User: Which surface of the target does this antibody Fv cover? The target is the NTF2 domain of a putative G3BP-like protein from Schizosaccharomyces pombe.

Target: IGWMFVQEYYTYLNKEPNRLHCFYTKKSTLIHGDEGESISLCHGQQEIHNKILDLDFQNCKVLISNVDSLASSNGGIVIQVLGEMSNKGKLSRKFAQTFFLAEQPNGYFVLNDIFRF

Starting Fv: VH: EVQLLESGGGLVQPGGSLRLSCAASGFTFSSYKMSWVRQAPGKGLEWVSSINKDGINTYYADSVKGRFTISRDNSKNTLYLQMNSLRAEDTAVYYCARFNIGGSLMQEIIDVWGQGTTVTVSS VL: QAVLTQPASLSASPGASASLTCTLRSGINVLDNMIYWYQQKPGSPPQYLLRYDSEDNKQQGSGVPSRFSGSKDASANAGILLISGLQSEDEADYYCMIYHDNSQVFGGGTKLTVL

Computed backbone of the complex, before any changes:
């Protein structure tokens, strides 16, 4: 179920954001930005790690309002999250985040990640 | 009671073939990823192969790629391992194993193991 | 170079504690890896004990006594299985495991003797 992944992911984002890149591989891609913002794609675990560090999550609190998950091609899972997040104690902002989880022998990894405020 | 029962082991010459079976009972077999793990005499554990719930995704250790084929028949609650071009280093007890989410889709555990079936590759 | 290294044997007295180490190869950071532990008694298949990533991300196997616990020693680049209050039934082989390079990788195992 998508709730299990979402709980694990945002727990790391809150408590160990410097390890969040461990959810991704060299095949992964990520977009992170505001609605309408023109943004370059992050490709591969290293670029994703650098992007996550630049976002500077500090005591980031996440309130999830919706999690939808759908089985997809090749045993993959599409997950959409709607919620609000407050970073560094600042005013909360609504966001949408879409994940595609691809299979590996012992579970899943995030192949694609799209985040928009 | 959750059970995994392996069969099909035996003595085979180098270059030969064997097909291992694992009969599953006491759980919804089609809902679980499955694995083969082997243990050579007096040695440690070595992962061999894994397969997802519907058999679409399969994974192999480098030592067996191209020689072994994992498969499953969900209508018969059975996991298989076809072993071809067997070598002396394939001599081991082969365990059937079930993955369990265990609270994480990312890093599943192996929570149930069978008793194993012995494969001996010797001339 | 082996991905995981465990000492071949360890002895400890009943009632004492045993600290079993699982050292990761240089270039693989213990802090980035979930460490899984399995127990295997003579003549039996392995059984899952626990997994440990951090105090906030760990799991005890069903029916596994609380005297079994996991930790990490970052300076030694090692996962640790601590068994306190040792009992004679704890005499077994213990394997650590990590997921590495799209594979399950086991250590060589440690034979624990309770004297």
């Amino acid at each position: 179920i998508g709730w299990m992944f979402v709980q694990e992911y945002y727990t790391y984002l809150n408590k160990e954001p410097n390890r969040l890149h461990c959810f991704y591989t060299k095949k992964s891609t990520l977009i992170h930005g505001d609605e309408g913002e023109s943004i370059s794609l992050c490709h591969g675990q290293q670029e994703i790690h650098n992007k996550i560090l630049d976002l500077d999550f500090q005591n980031c609190k996440v309130l999830i309002s919706n999690v939808d998950s759908l089985a997809s091609s090749n045993g993959g899972i599409v997950i959409q999250v709607l919620g609000e997040m407050s970073n560094k104690g600042k005013l909360s902002r609504k966001f949408a985040q879409t994940f595609f989880l691809a299979e590996q022998p012992n579970g899943y990894f995030v192949l694609n990640d799209i985040f928009r405020f | 009671e959750v059970q995994l029962l392996e069969s099909g082991g035996g003595l085979v010459q180098p270059g030969g073939s064997l097909r291992l079976s694992c009969a599953a009972s006491g759980f919804t077999f089609s809902s679980y990823k499955m694995s083969w793990v082997r243990q050579a005499p007096g040695k440690g554990l070595e992962w061999v192969s894994s397969i997802n719930k519907d058999g679409i995704n399969t994974y192999y250790a480098d030592s067996v790629k191209g020689r072994f084929t994992i498969s499953r028949d969900n209508s018969k609650n059975t996991l298989y391992l076809q072993m071809n071009s067997l070598r002396a280093e394939d001599t081991a007890v082969y365990y059937c194993a079930r993955f369990n989410i265990g609270g994480s889709l990312m890093q599943e555990i192996i929570d149930v193991w069978g008793q194993g079936t012995t494969v001996t590759v010797s001339s | 170079q082996a991905v995981l290294t465990q000492p071949a044997s360890l002895s400890a007295s009943p009632g004492a504690s045993a600290s079993l180490t699982c050292t990761l190869r240089s270039g693989i950071n213990v802090l980035d890896n979930m460490i899984y532990w399995y127990q295997q008694k003579p003549g039996s298949p392995p059984q899952y004990l626990l997994r440990y990533d951090s105090e906030d991300n760990k799991q005890q196997g069903s029916g596994v006594p609380s005297r079994f616990s996991g930790s990490k020693d970052a300076s030694a680049n090692a996962g640790i299985l601590l068994i306190s209050g040792l009992q004679s039934e704890d005499e077994a082989d213990y394997y650590c495991m990590i997921y590495h390079d799209n594979s399950q990788v086991f250590g060589g195992g440690t034979k624990l003797t309770v004297l």

Model: It covers an aromatic patch where helices meet strands, along with neighbouring polar loops. All structures here are model-generated, and their binding effects are computed, not measured. HC and LC denote the binder's heavy and light chains, each numbered sequentially.

User: What happens with HC p.Leu105Ile, HC p.Glu108Leu and LC p.Asn102Asp?

Model: This design matches the start in silico and is not kept. In CDR-H3, HC Ile105 meets target Ile1, Phe5 and Tyr108 as leucine does, while HC Leu108 preserves glutamate's contacts with target Asn106 and Gly107. Either residue at LC 102 rests against target Pro105.

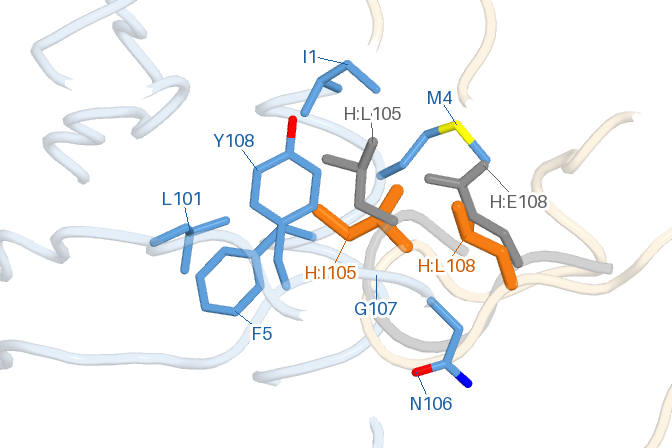
HC p.Leu105Ile and p.Glu108Leu, with old side chains gray, new ones orange, and target residues including Phe5 and Asn106 blue. Only one of the repeated predictions is pictured each time, with dashes for its possible hydrogen bonds; the text follows the consensus of the predictions, so the two can differ.

User: And HC p.Leu105Ile and p.Glu108Leu with LC p.Asp53Phe?

Model: It slightly outperforms the start in silico, becoming the best design so far. In CDR-L2, LC Asp53 hydrogen-bonds to target Tyr12 and pairs with Arg19, but lies near the target's like-charged Glu16. Phenylalanine instead lies against target Tyr12 and Cys22. Since the HC pair also appears in the previous, level design, trading repulsion for packing is the likeliest explanation.

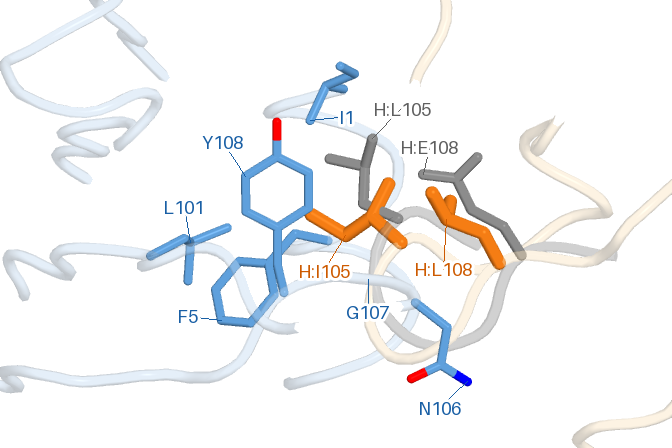
HC p.Leu105Ile and p.Glu108Leu beside target Ile1, Phe5, Asn106 and Tyr108.

User: What about HC p.Gly103Asn, LC p.Met34Tyr and LC p.Asp56Tyr?

Model: Together they outperform the best design so far in silico, and all carry forward. LC 56 gives up a salt bridge with target Lys15 but now packs against target Glu16 without a like charge, which may help. LC Tyr34 grazes target Tyr12 and Phe23, where methionine has no stable contact, and HC 103 stays marginal. No single substitution can take the credit.

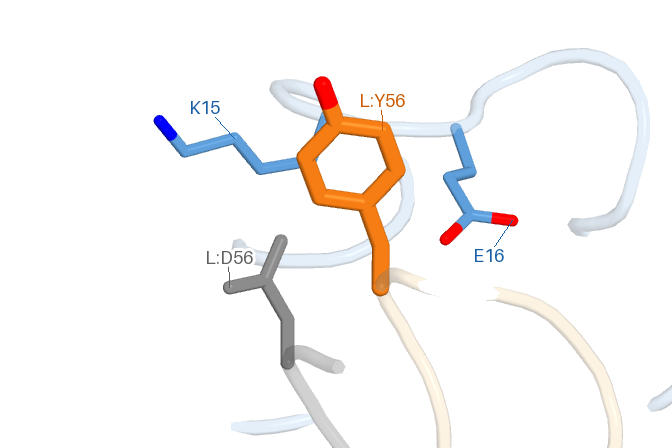
LC p.Asp56Tyr beside target Lys15 and Glu16.

User: How do HC p.Thr58Lys and p.Ile101Tyr fare?

Model: They tie with the best design so far in silico and are dropped. HC 58 stays off the target. HC Tyr101 keeps isoleucine's contact with target Met4 and adds Ile1, but lost packing at LC Phe53 and Tyr99 may offset that.

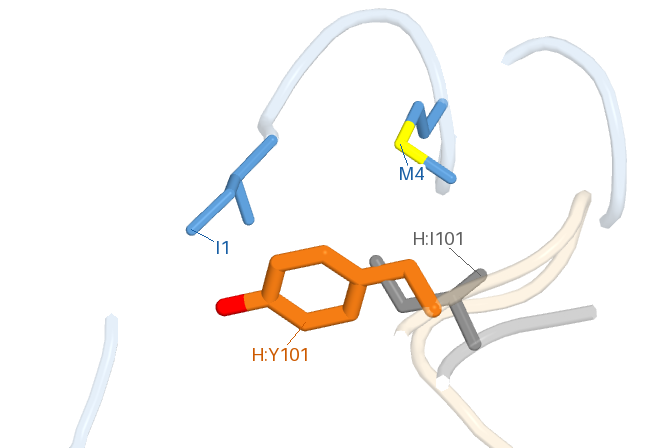
HC p.Ile101Tyr beside target Ile1 and Met4.

User: What of HC p.Met106Asn, LC p.Leu31Gln and LC p.Asn102Met?

Model: In silico, this underperforms the best design so far. HC Met106 nestles among target Phe5, Phe23, Tyr108 and Phe109. Asparagine hydrogen-bonds to the target's Tyr108 backbone but packs only against Phe23. A short polar group probably fills this aromatic pocket poorly, even though both LC substitutions add packing.

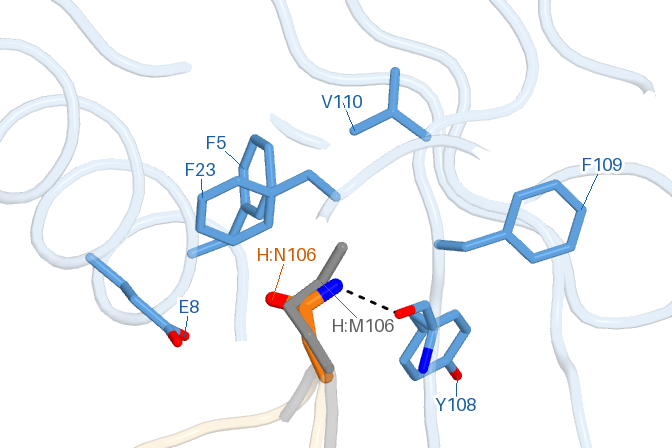
HC p.Met106Asn among target Phe5, Phe23, Tyr108 and Phe109.

User: And LC p.Leu31Gly, p.Asn57Ser and p.Gln104Asp?

Model: Performance is essentially unchanged in silico, so the best design so far stands. LC Ser57 retains asparagine's hydrogen bond and packing with target Tyr12, suggesting either small polar residue serves. LC 31 trades a faint touch on target Arg19 for a backbone hydrogen bond, and LC 104 remains peripheral.

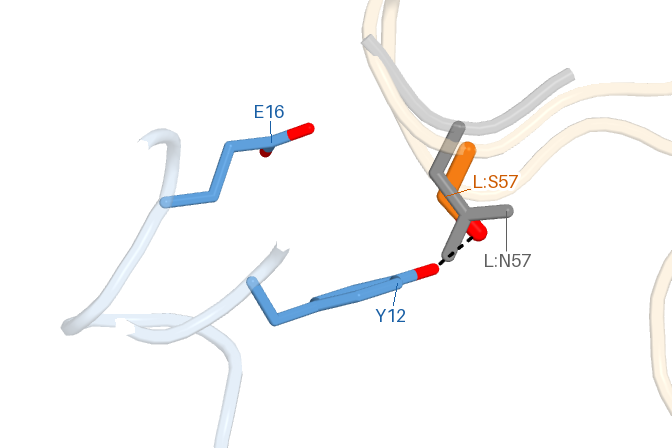
LC p.Asn57Ser beside target Tyr12 and Glu16.

User: What comes of HC p.Ile56Asn, p.Asn103Tyr and p.Ile105Phe?

Model: This design underperforms the best design so far by a wide margin in silico. HC 56 and 103 lose faint contacts with target Asn74 and Glu8. HC Phe105 additionally reaches target Met4 and Leu101 but loses the backbone hydrogen bond to target Tyr108, while HC Asn52 releases target Glu103. The bulky ring may shift how the binder sits.

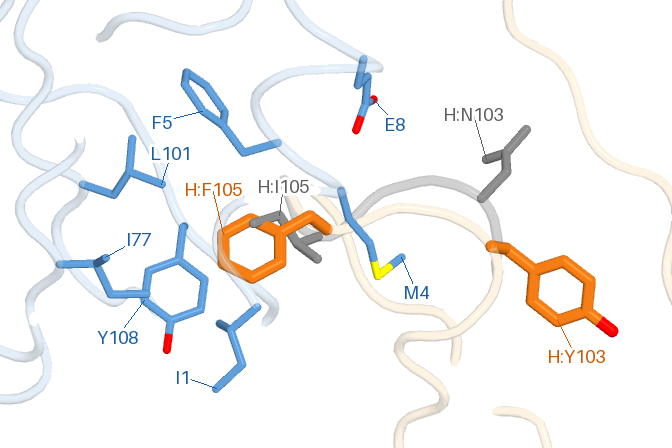
HC p.Ile105Phe and p.Asn103Tyr near target Met4, Phe5, Glu8 and Tyr108.

User: How about HC p.Asn103Tyr with HC p.Ile110Met and LC p.Gln104Asp?

Model: It draws level with the best design so far in silico and is not retained. HC 103 stays marginal and HC 110 makes no lasting contact, while LC 104 goes from grazing target Asn106 to hydrogen-bonding with it. HC Tyr103 seems tolerated, which points to the other substitutions in the previous design's drop.

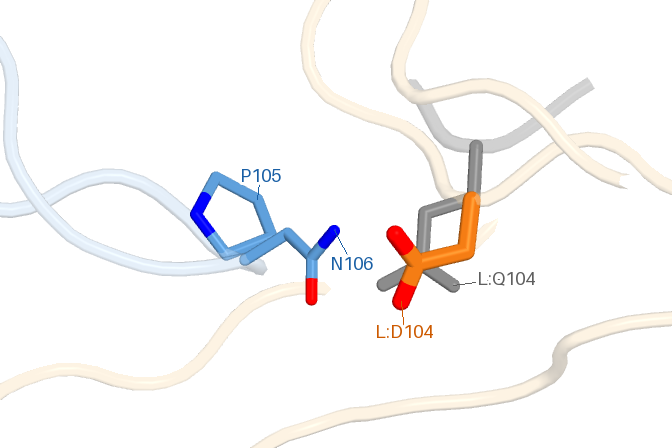
LC p.Gln104Asp beside target Pro105 and Asn106.

User: What do HC p.Asn57Leu, p.Tyr59Lys and p.Gln107Lys do?

Model: Against the best design so far, they underperform in silico. In CDR-H2, leucine offers packing but cannot replace the hydrogen bonds from HC Asn57 to target Glu103 and the Asn74 backbone. HC 59 keeps target Pro105 but loses Gln104, HC 107 remains peripheral, and HC Leu108 loses its backbone bond to target Asn106. The missing polar links plausibly contribute.

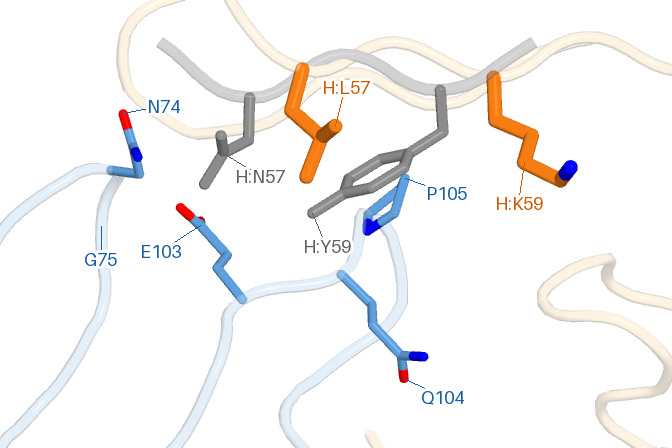
HC p.Asn57Leu and p.Tyr59Lys beside target Asn74, Glu103, Gln104 and Pro105.

User: And HC p.Met106Phe, LC p.Tyr99Phe and LC p.Asn102Asp?

Model: The combination underperforms the best design so far in silico. HC Phe106 keeps methionine's aromatic partners and adds target Glu8 and Val110, and LC Asp102 settles against target Pro105. However, LC 99 loses target Gln104, and HC Asn57 loses its hydrogen bonds. A rigid ring may fit the pocket only at a cost elsewhere.

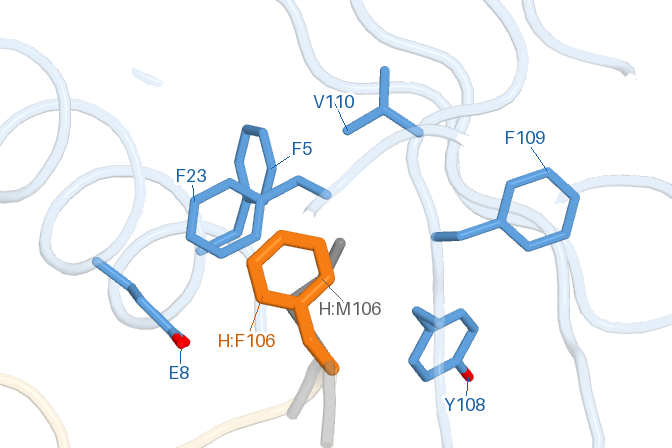
HC p.Met106Phe among target Phe5, Phe23, Tyr108 and Val110.

User: What is predicted for HC p.Ile101Leu and p.Ser104Arg?

Model: In silico, the pair underperforms the best design so far. HC 101 still meets target Met4, and HC Arg104 replaces serine's hydrogen bond to target Glu8 with a salt bridge. Meanwhile, packing disappears between HC Ile105 and target Tyr108, and between LC Phe53 and target Arg19. Arginine may be too long here despite its complementary charge.

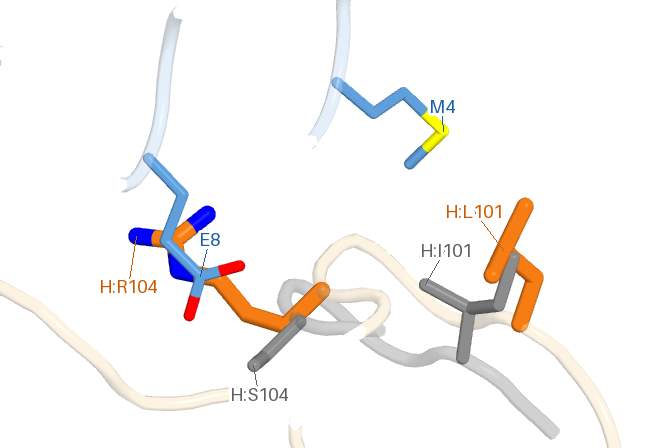
HC p.Ser104Arg and p.Ile101Leu beside target Met4 and Glu8.

User: How do LC p.Asn102Asp and p.Gln104Asp compare?

Model: They slightly outperform the best design so far in silico, and both carry forward. In CDR-L3, LC 102 still only brushes target Pro105, whereas LC Asp104 turns a glancing contact with target Asn106 into a hydrogen bond. HC Met106 gains backbone bonds to target Gln104 and Tyr108. This may steady the target loop, although each aspartate also appears in designs showing no gain.

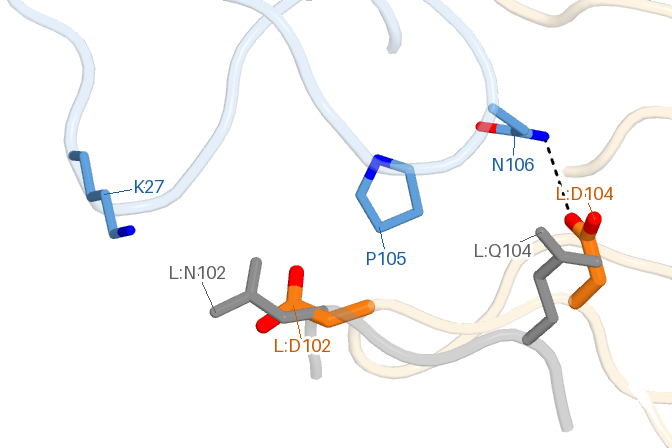
LC p.Gln104Asp and p.Asn102Asp near target Lys27, Pro105 and Asn106.

User: What about HC p.Gly102Met and p.Gln107Gly?

Model: That design underperforms the best design so far in silico. Both positions only skim the target before and after, so their own contacts do not explain it. HC Met106 loses its backbone bonds to target Gln104 and Tyr108, suggesting that relocating a flexible glycine reshapes CDR-H3.

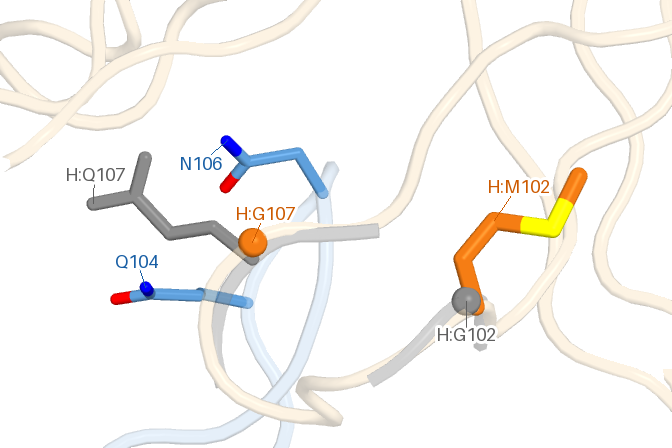
HC p.Gln107Gly and p.Gly102Met with target Gln104 and Asn106.

User: And HC p.Met106Trp with LC p.Phe53Trp?

Model: Relative to the best design so far, it underperforms in silico. HC Trp106 retains methionine's contacts and adds target Glu8, Leu101 and Val110. LC Trp53 gains a hydrogen bond to target Tyr12 but loses Arg19, and the salt bridge from HC Lys33 to target Glu103 disappears. Extra bulk at either position may disturb the wider fit.

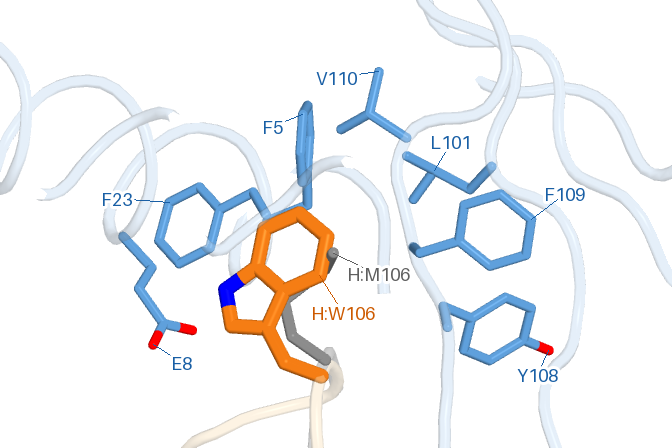
HC p.Met106Trp among target Phe5, Glu8, Phe23 and Tyr108.

User: Which design is best overall?

Model: It carries HC p.Gly103Asn, p.Leu105Ile and p.Glu108Leu, with LC p.Met34Tyr, p.Asp53Phe, p.Asp56Tyr, p.Asn102Asp and p.Gln104Asp. It far outperforms the start in silico, with moderate confidence in its predicted interface.

Final Fv: VH: EVQLLESGGGLVQPGGSLRLSCAASGFTFSSYKMSWVRQAPGKGLEWVSSINKDGINTYYADSVKGRFTISRDNSKNTLYLQMNSLRAEDTAVYYCARFNIGNSIMQLIIDVWGQGTTVTVSS VL: QAVLTQPASLSASPGASASLTCTLRSGINVLDNYIYWYQQKPGSPPQYLLRYFSEYNKQQGSGVPSRFSGSKDASANAGILLISGLQSEDEADYYCMIYHDDSDVFGGGTKLTVL

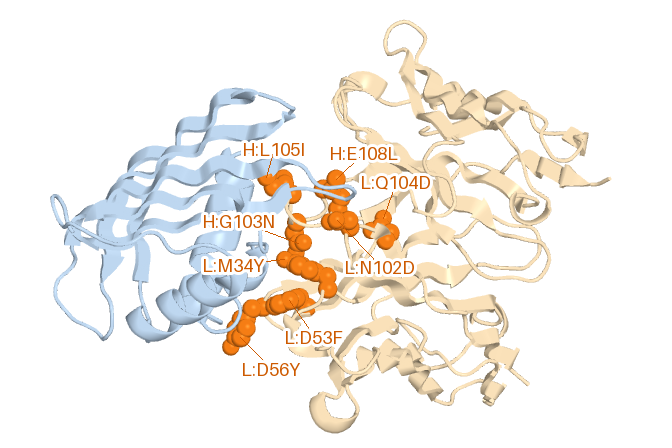
The final complex, with the target pale blue, the binder pale orange and side chains differing from the start as orange spheres.

User: What does this target want from a binder?

Model: Because substitutions come in groups, these preferences are inferences. The predictions favor flexible, hydrophobic methionine at HC 106 in the target's aromatic pocket, and leucine or isoleucine at HC 105, with backbone bonds to target Tyr108.

Around that core, they favor HC Lys33, Asn52 and Asn57 as polar partners for target Glu103, small HC Ser104 at target Glu8, and HC Tyr59 with LC Tyr99 and Asp104 along the target's Gln104 to Asn106 loop. Near target Tyr12 and Glu16, they prefer uncharged aromatics to aspartates at LC 53 and 56.

They disfavor short polar or bulky aromatic residues at HC 106, phenylalanine at HC 105, arginine at HC 104, relocated CDR-H3 glycines, and added packing that sacrifices the bonds to target Glu103.